The target is a DUF1273 domain-containing protein from a Clostridiales bacterium.

Target sequence: MEQLRIETTEKITSCAFTGHRRLGEDFDPERLKKEIESCVSRGVSLFYCGMAAGFDLYAAECVVELKRKLPFLRLAACIPCDGQEKYFSFEDKKRYVKILASCDEKILLAERYFRGCMQRRNAYMAERADALIAYCRKEKGGAAHTLNCFLKKGKPVFNV

The starting design is a 63-residue minibinder: QTIKIPKGDLTIDRALLKLYAKYAPRFDKAEPNKDGNYTILFDGKKHILYLNEKEDEYEVKEL

Folding the sequences together gives this model.
């Protein structure tokens, strides 16, 4: 149903990620990589990542690898609170630290966790990014909320 | 033997993107130079992507 992708008059230059904290069997890494490259071809040079476990870390790693070939690309980490990674697995903490070392920007939105900080991080991205690449399979939750925020703003959403 | 990309309205970053898109399996990585050019590992050998102002073309030349 690609005829629902109406050509916009504005060039997209930035793209955010949102997705589930677990990658199900339906997750296709090649679809994600192709969508990232498609966004770059459309003009995207800056990616925003919320740095959550699951989809966010995977997507950030894809951008980090692509930066090796296209070093003009930038990655911005949008961190909802200091210590976001506190309850990540040991392996995901290692991924988190490694990704951050490759980020061009680190935006710390709060020094401490508070109820709603994740939603505030999502709103920050929805305000700034021109487009969204999503991995969203549920009608409720953080990914669905962020996806709907982009749709309400009239911004393109590419659900992989 | 020299790859050429007409400059037109392209920045060097967009030229690099075109090179990546067209030659992906042969294109290993790129790093920016101090001169504003790119050093590219292409077919396992170092090349430079730069603007040939005389011809108004981006060129890829083996180092």
């Amino acid at each position: 149903m690609e005829q629902l992708r109406i050509e916009t008059t504005e060039k997209i230059t930035s793209c955010a990620f949102t997705g589930h904290r677990r990658l199900g069997e339906d997750f296709d890494p090649e679809r994600l990589k192709k969508e990232i490259e498609s966004c770059v071809s459309r003009g995207v040079s800056l990616f925003y990542c919320g740095m959550a476990a699951g989809f966010d870390l995977y997507a950030a790693e894809c951008v980090v690898e692509l930066k090796r070939k296209l070093p003009f690309l930038r990655l911005a980490a949008c961190i909802p609170c200091d210590g976001q990674e506190k309850y990540f697995s040991f392996e995901d903490k290692k991924r988190y630290v490694k990704i951050l070392a490759s980020c061009d920007e680190k935006i710390l939105l709060a020094e401490r966790y508070f109820r709603g900080c994740m939603q505030r991080r999502n709103a920050y991205m929805a305000e700034r990014a021109d487009a969204l690449i999503a991995y969203c399979r549920k009608e409720k939750g953080g990914a669905a909320h962020t996806l709907n925020c982009f749709l309400k703003k009239g911004k393109p959403v590419f659900n992989v | 033997q020299t790859i050429k990309i007409p400059k037109g309205d392209l920045t060097i970053d967009r030229a690099l993107l075109k090179l990546y898109a067209k030659y992906a399996p042969r294109f290993d990585k790129a790093e920016p130079n101090k001169d504003g050019n790119y050093t590219i590992l292409f077919d396992g050998k170092k090349h430079i992507l730069y603007l040939n102002e005389k011809e108004d073309e981006y060129e890829v030349k083996e180092l």

The site combines two stretches of the target, E37 to V44 and L66 to F72, each running from a helix into a loop. Nonpolar V40, L66, L70, P71 and F72 lie alongside charged E37, R68 and K69.

All structures and binding outcomes here are computed, not measured. Each trial alters the reference, the best design so far, and is compared with it. Substitutions are always in the binder.

## Trial 1: L17V

L17V leaves the design a stronger predicted binder. In the first helix, leucine touches only target V40, whereas valine meets V40, L70 and F72, so the shorter, branched side chain seems to fit this nonpolar patch better. Binder R14 also trades a hydrogen bond to the backbone of target S41 for one to V44. L17V is carried forward.

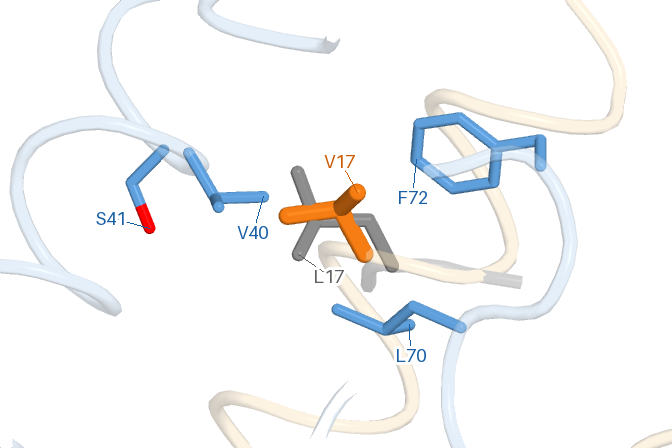
L17V beside target V40, S41, L70 and F72, with the old side chain gray, the new one orange and target residues blue. Dashes in these pictures mark polar contacts in a single prediction; the text follows the consensus of the predictions, so the two can differ.

## Trial 2: D13A and D28E

The D13A/D28E form is predicted to grip the target far less tightly. Helix position 13 leaves target F72 for L151 and K152, while strand position 28, formerly grazing target K69, pairs with the backbone of N159. The binder sits differently, and neither substitution can be blamed alone.

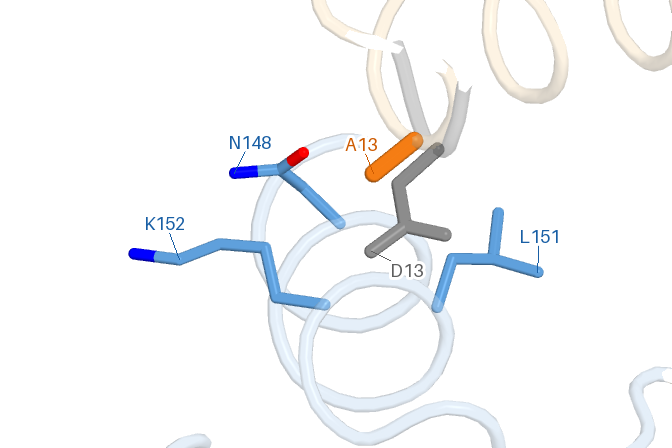
D13A near target N148, L151 and K152, with the old binder laid onto the new pose.

## Trial 3: D28K and K29R

Together, D28K and K29R greatly destabilize the modelled complex. These strand positions originally just brush the target. As the binder shifts, its R29 gains a salt bridge to target E35, but K28 and R29 approach target R31 and R42, respectively. Repulsion between like charges may contribute to the loss.

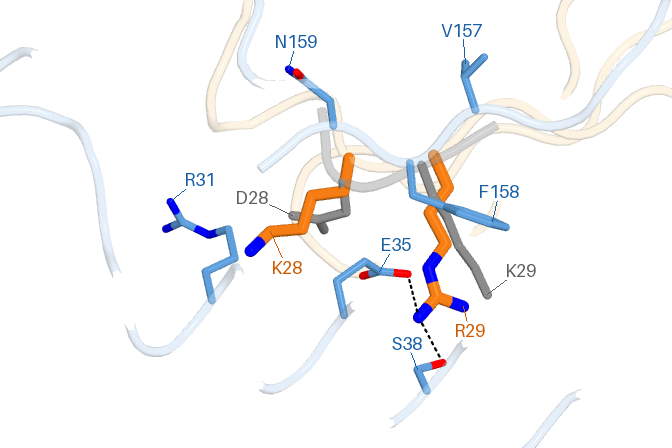
D28K and K29R near target R31, E35, S38, F158 and N159, with the old binder laid onto the new pose.

## Trial 4: Y20R

Y20R makes a much weaker predicted binder. The helix tyrosine hydrogen-bonds to target E37 and rests against E37, L66, K69 and L70. Arginine forms a salt bridge with E37 but loses L66, suggesting that a charge pair cannot replace the ring's packing.

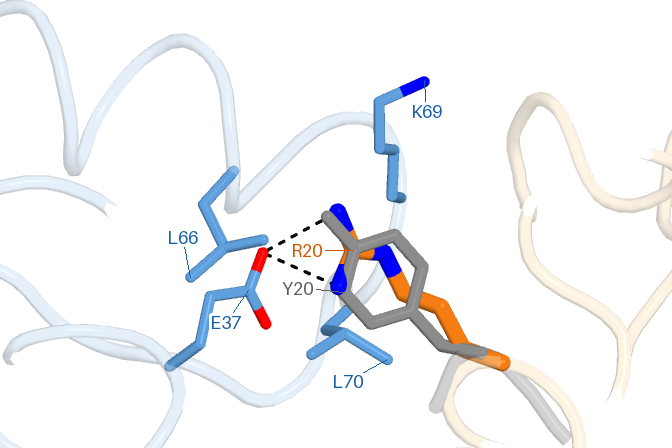
Y20R beside target E37, L66, K69 and L70.

## Trial 5: Y20W

The Y20W form is expected to hold the target much less tightly. Tryptophan covers the same target residues but loses the hydrogen bond to E37, and binder R14 loses its bond to target V44. An aromatic ring alone appears insufficient, so tyrosine's shape and hydroxyl may both matter.

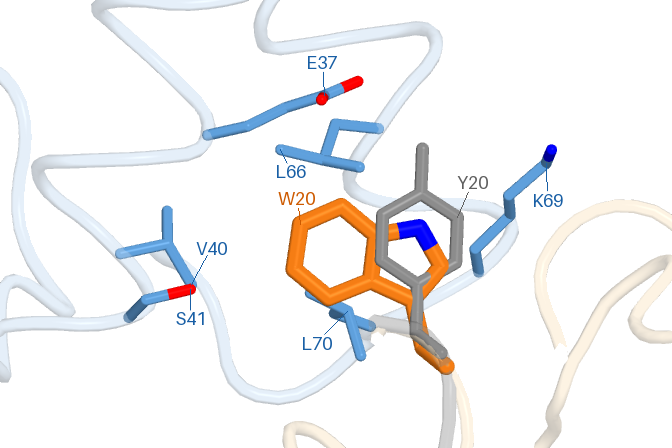
Y20W among target E37, V40, S41, L66, K69 and L70.

## Trial 6: A30E

A30E strongly destabilizes the predicted complex. Alanine, in the second strand, touches target P71 and shares a backbone hydrogen bond with target R68. The glutamate variant cannot be placed reliably, so it offers no contacts to interpret, though a longer, charged side chain may not suit so close an approach.

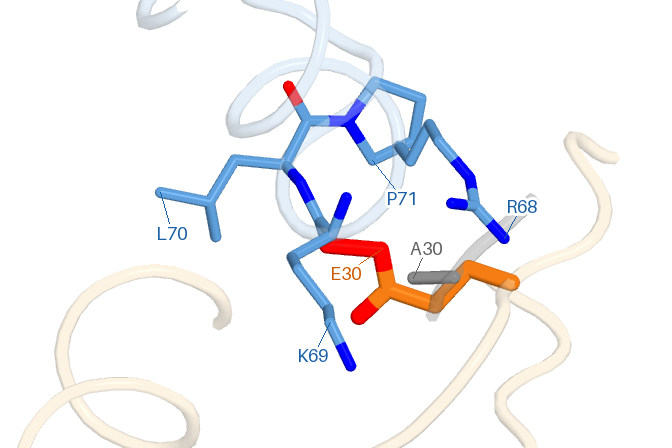
A30E with target R68, K69, L70 and P71.

## Trial 7: Y38M

Y38M leaves a weaker predicted binder. The third-strand tyrosine lies against target P71, whereas methionine finds no lasting contact, and binder L16 loses target F72. Aromatic rings often stack well on proline, which may explain the preference.

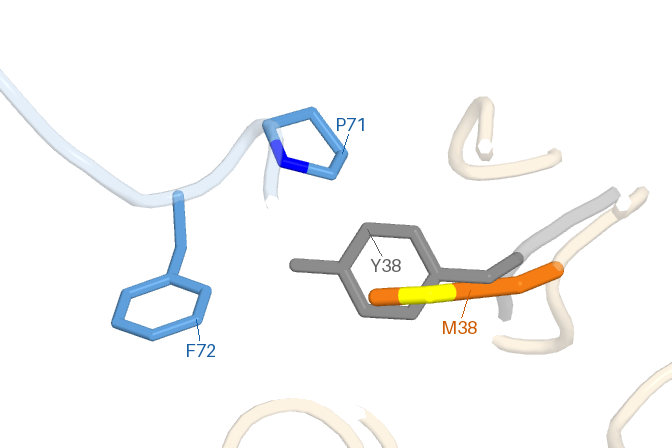
Y38M near target P71 and F72.

## Trial 8: R14M

The R14M form has a far looser computed grip. From the helix, arginine hydrogen-bonds to the backbone of target V40 and V44 and touches G43 and F72. Methionine only leans on target S41, and its side chain cannot donate hydrogen bonds, a likely cause of the loss.

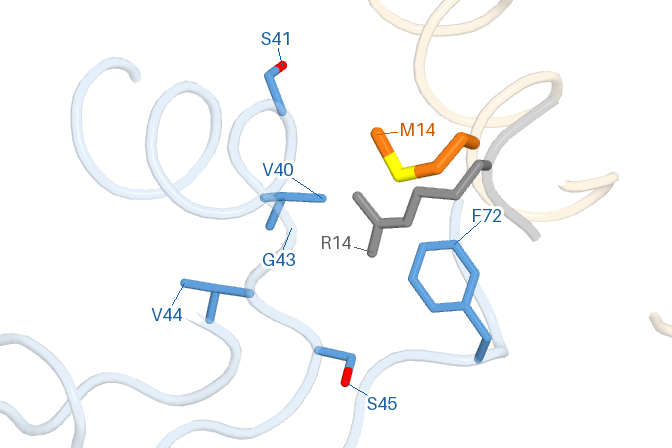
R14M among target V40, S41, G43, V44 and F72.

## Trial 9: A30M

A30M greatly destabilizes the modelled complex. Methionine touches target K69 as well as P71, but the backbone bond to target R68 disappears, and binder V17 loses target L70. The added bulk probably holds the backbones apart.

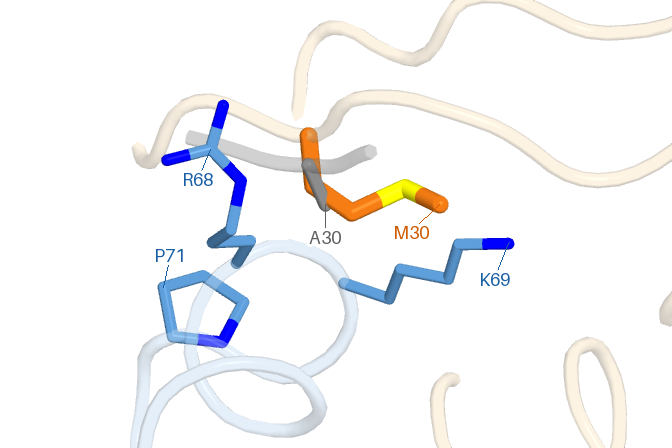
A30M beside target R68, K69 and P71.

## Trial 10: A30G

A30G yields a much weaker predicted binder. Glycine keeps the bond to target R68 but loses P71, while binder R14 and V17 also lose contacts. Alanine thus seems small enough for backbone pairing yet large enough to pack, and it may also keep the strand less flexible.

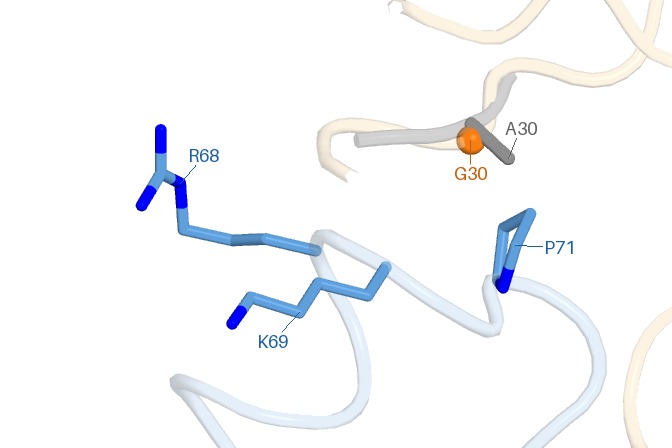
A30G beside target R68, K69 and P71.

## Trial 11: D13Y

The D13Y form is predicted to grip far less tightly. Aspartate lies against target F72, whereas tyrosine merely grazes target N148 in a different binding arrangement. Both variants at position 13 relocate the binder, though the contacts do not explain why aspartate is preferred.

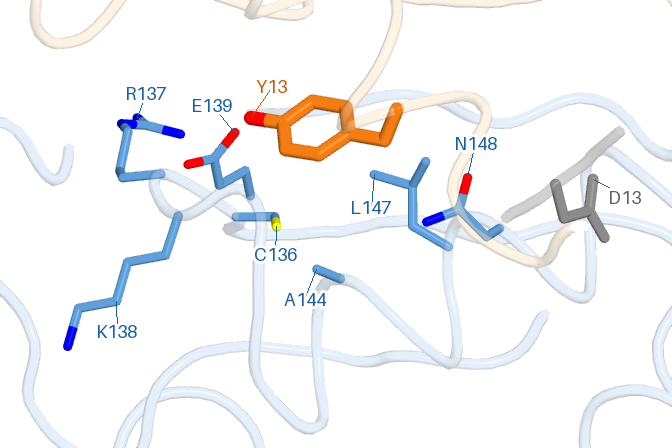
D13Y near target C136, A144, L147 and N148, with the old binder laid onto the new pose.

## Trial 12: Y20I and D28S

Y20I with D28S destabilizes the computed complex. The binder settles differently: position 20 abandons the patch around target E37 for L147 and N159, and position 28 leaves target K69 to pair with the N159 backbone. Losing tyrosine plausibly contributes, but the two effects cannot be separated.

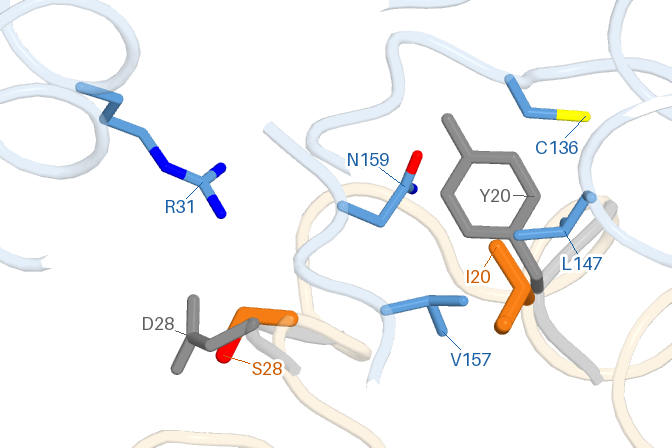
Y20I and D28S near target R31, L147, V157 and N159, with the old binder laid onto the new pose.

## Trial 13: F27M

F27M makes a stronger predicted binder. Both loop residues rest against target K69, but the methionine variant adds a backbone hydrogen bond to it. Binder A30 also reaches K69, although V17 loses target L70. A flexible side chain may let the loop settle closer. F27M joins L17V in the reference.

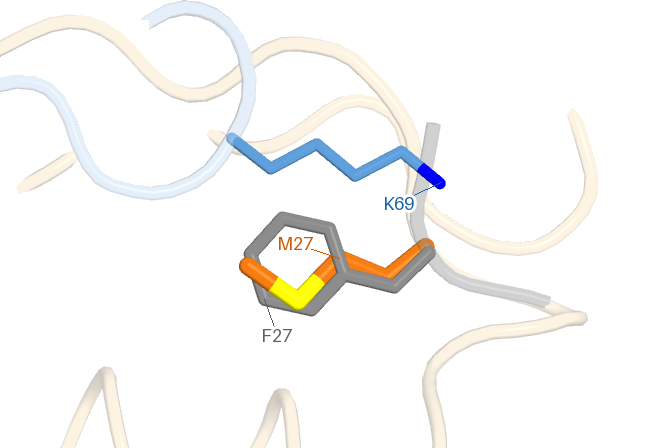
F27M beside target K69.

## Trial 14: K29Q

The K29Q form is expected to grip much less tightly. Neither side chain makes more than glancing contact from the strand. However, binder M27 loses its hold on target K69, and binder R14 loses target F72, even as V17 regains target L70. Lysine may act indirectly, supporting the neighboring loop.

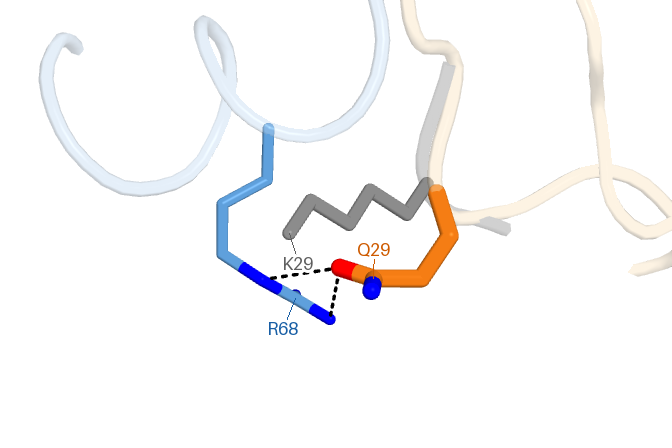
K29Q near target R68.

## Trial 15: R14K

R14K sharply destabilizes the predicted complex. The hydrogen bond to the target V40 backbone is lost, the binder shifts, and lysine only skims target N148. With methionine also disfavored, position 14 appears to need arginine's branched set of hydrogen-bond donors, beyond length or charge alone.

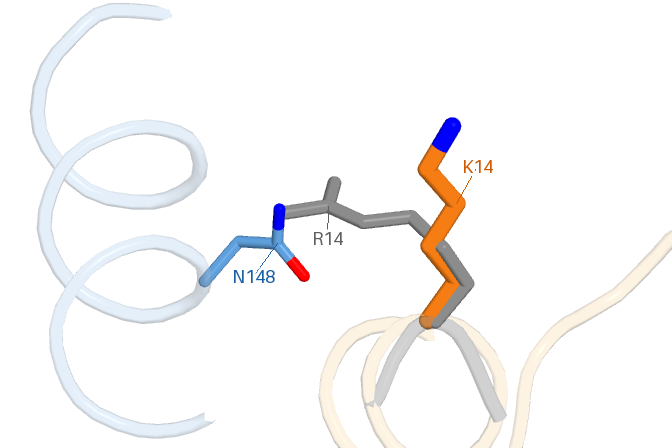
R14K near target N148, with the old binder laid onto the new pose.

## Trial 16: A21L and P32R

A21L and P32R together leave a stronger predicted binder. At helix position 21, where alanine has no lasting contact, leucine reaches target S41. Strand position 32 largely gives up target P71, binder V17 regains target L70, and binder R14 loses target F72. Extended helix packing may explain the gain, but neither substitution is tested alone. Both are kept.

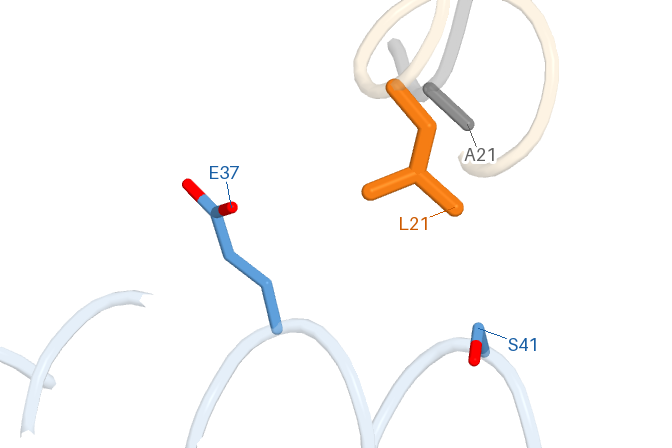
A21L beside target E37 and S41.

## What the target wants

The best design carries L17V, A21L, F27M and P32R. It is predicted to bind far better than the start, with a confidently modelled interface.

Final sequence: QTIKIPKGDLTIDRALVKLYLKYAPRMDKAERNKDGNYTILFDGKKHILYLNEKEDEYEVKEL

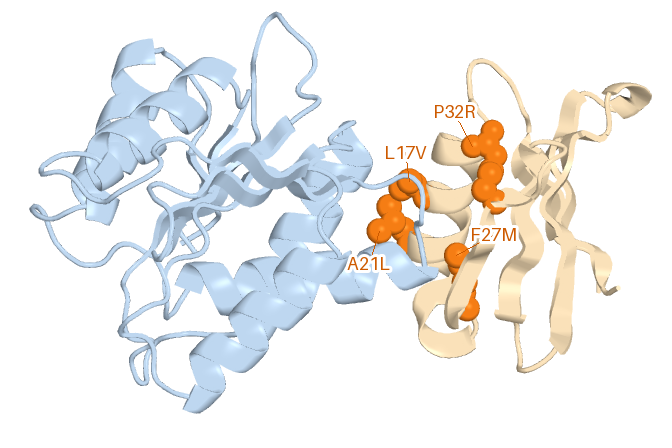
The final complex, with the target pale blue, the binder pale orange and side chains that differ from the start as orange spheres.

The predictions favor a binder helix that combines nonpolar packing with specific hydrogen bonds. Compact V17, beside L16, covers the target's V40, L70 and F72. Arginine at binder position 14 bonds to the target backbone, and tyrosine at 20 both packs and bonds to target E37. Aspartate is preferred at 13, while leucine at 21 is supported only together with arginine at 32.

Outside the helix, they favor flexible methionine at 27 against target K69, alanine at 30 for backbone pairing with target R68, tyrosine at 38 against target P71, and keeping lysine at 29. They disfavor enlarging or shrinking A30, and even seemingly conservative substitutions such as R14K and Y20W. Variants that draw the binder toward target residues 147 to 159 are all predicted to bind more weakly, despite the new contacts they make.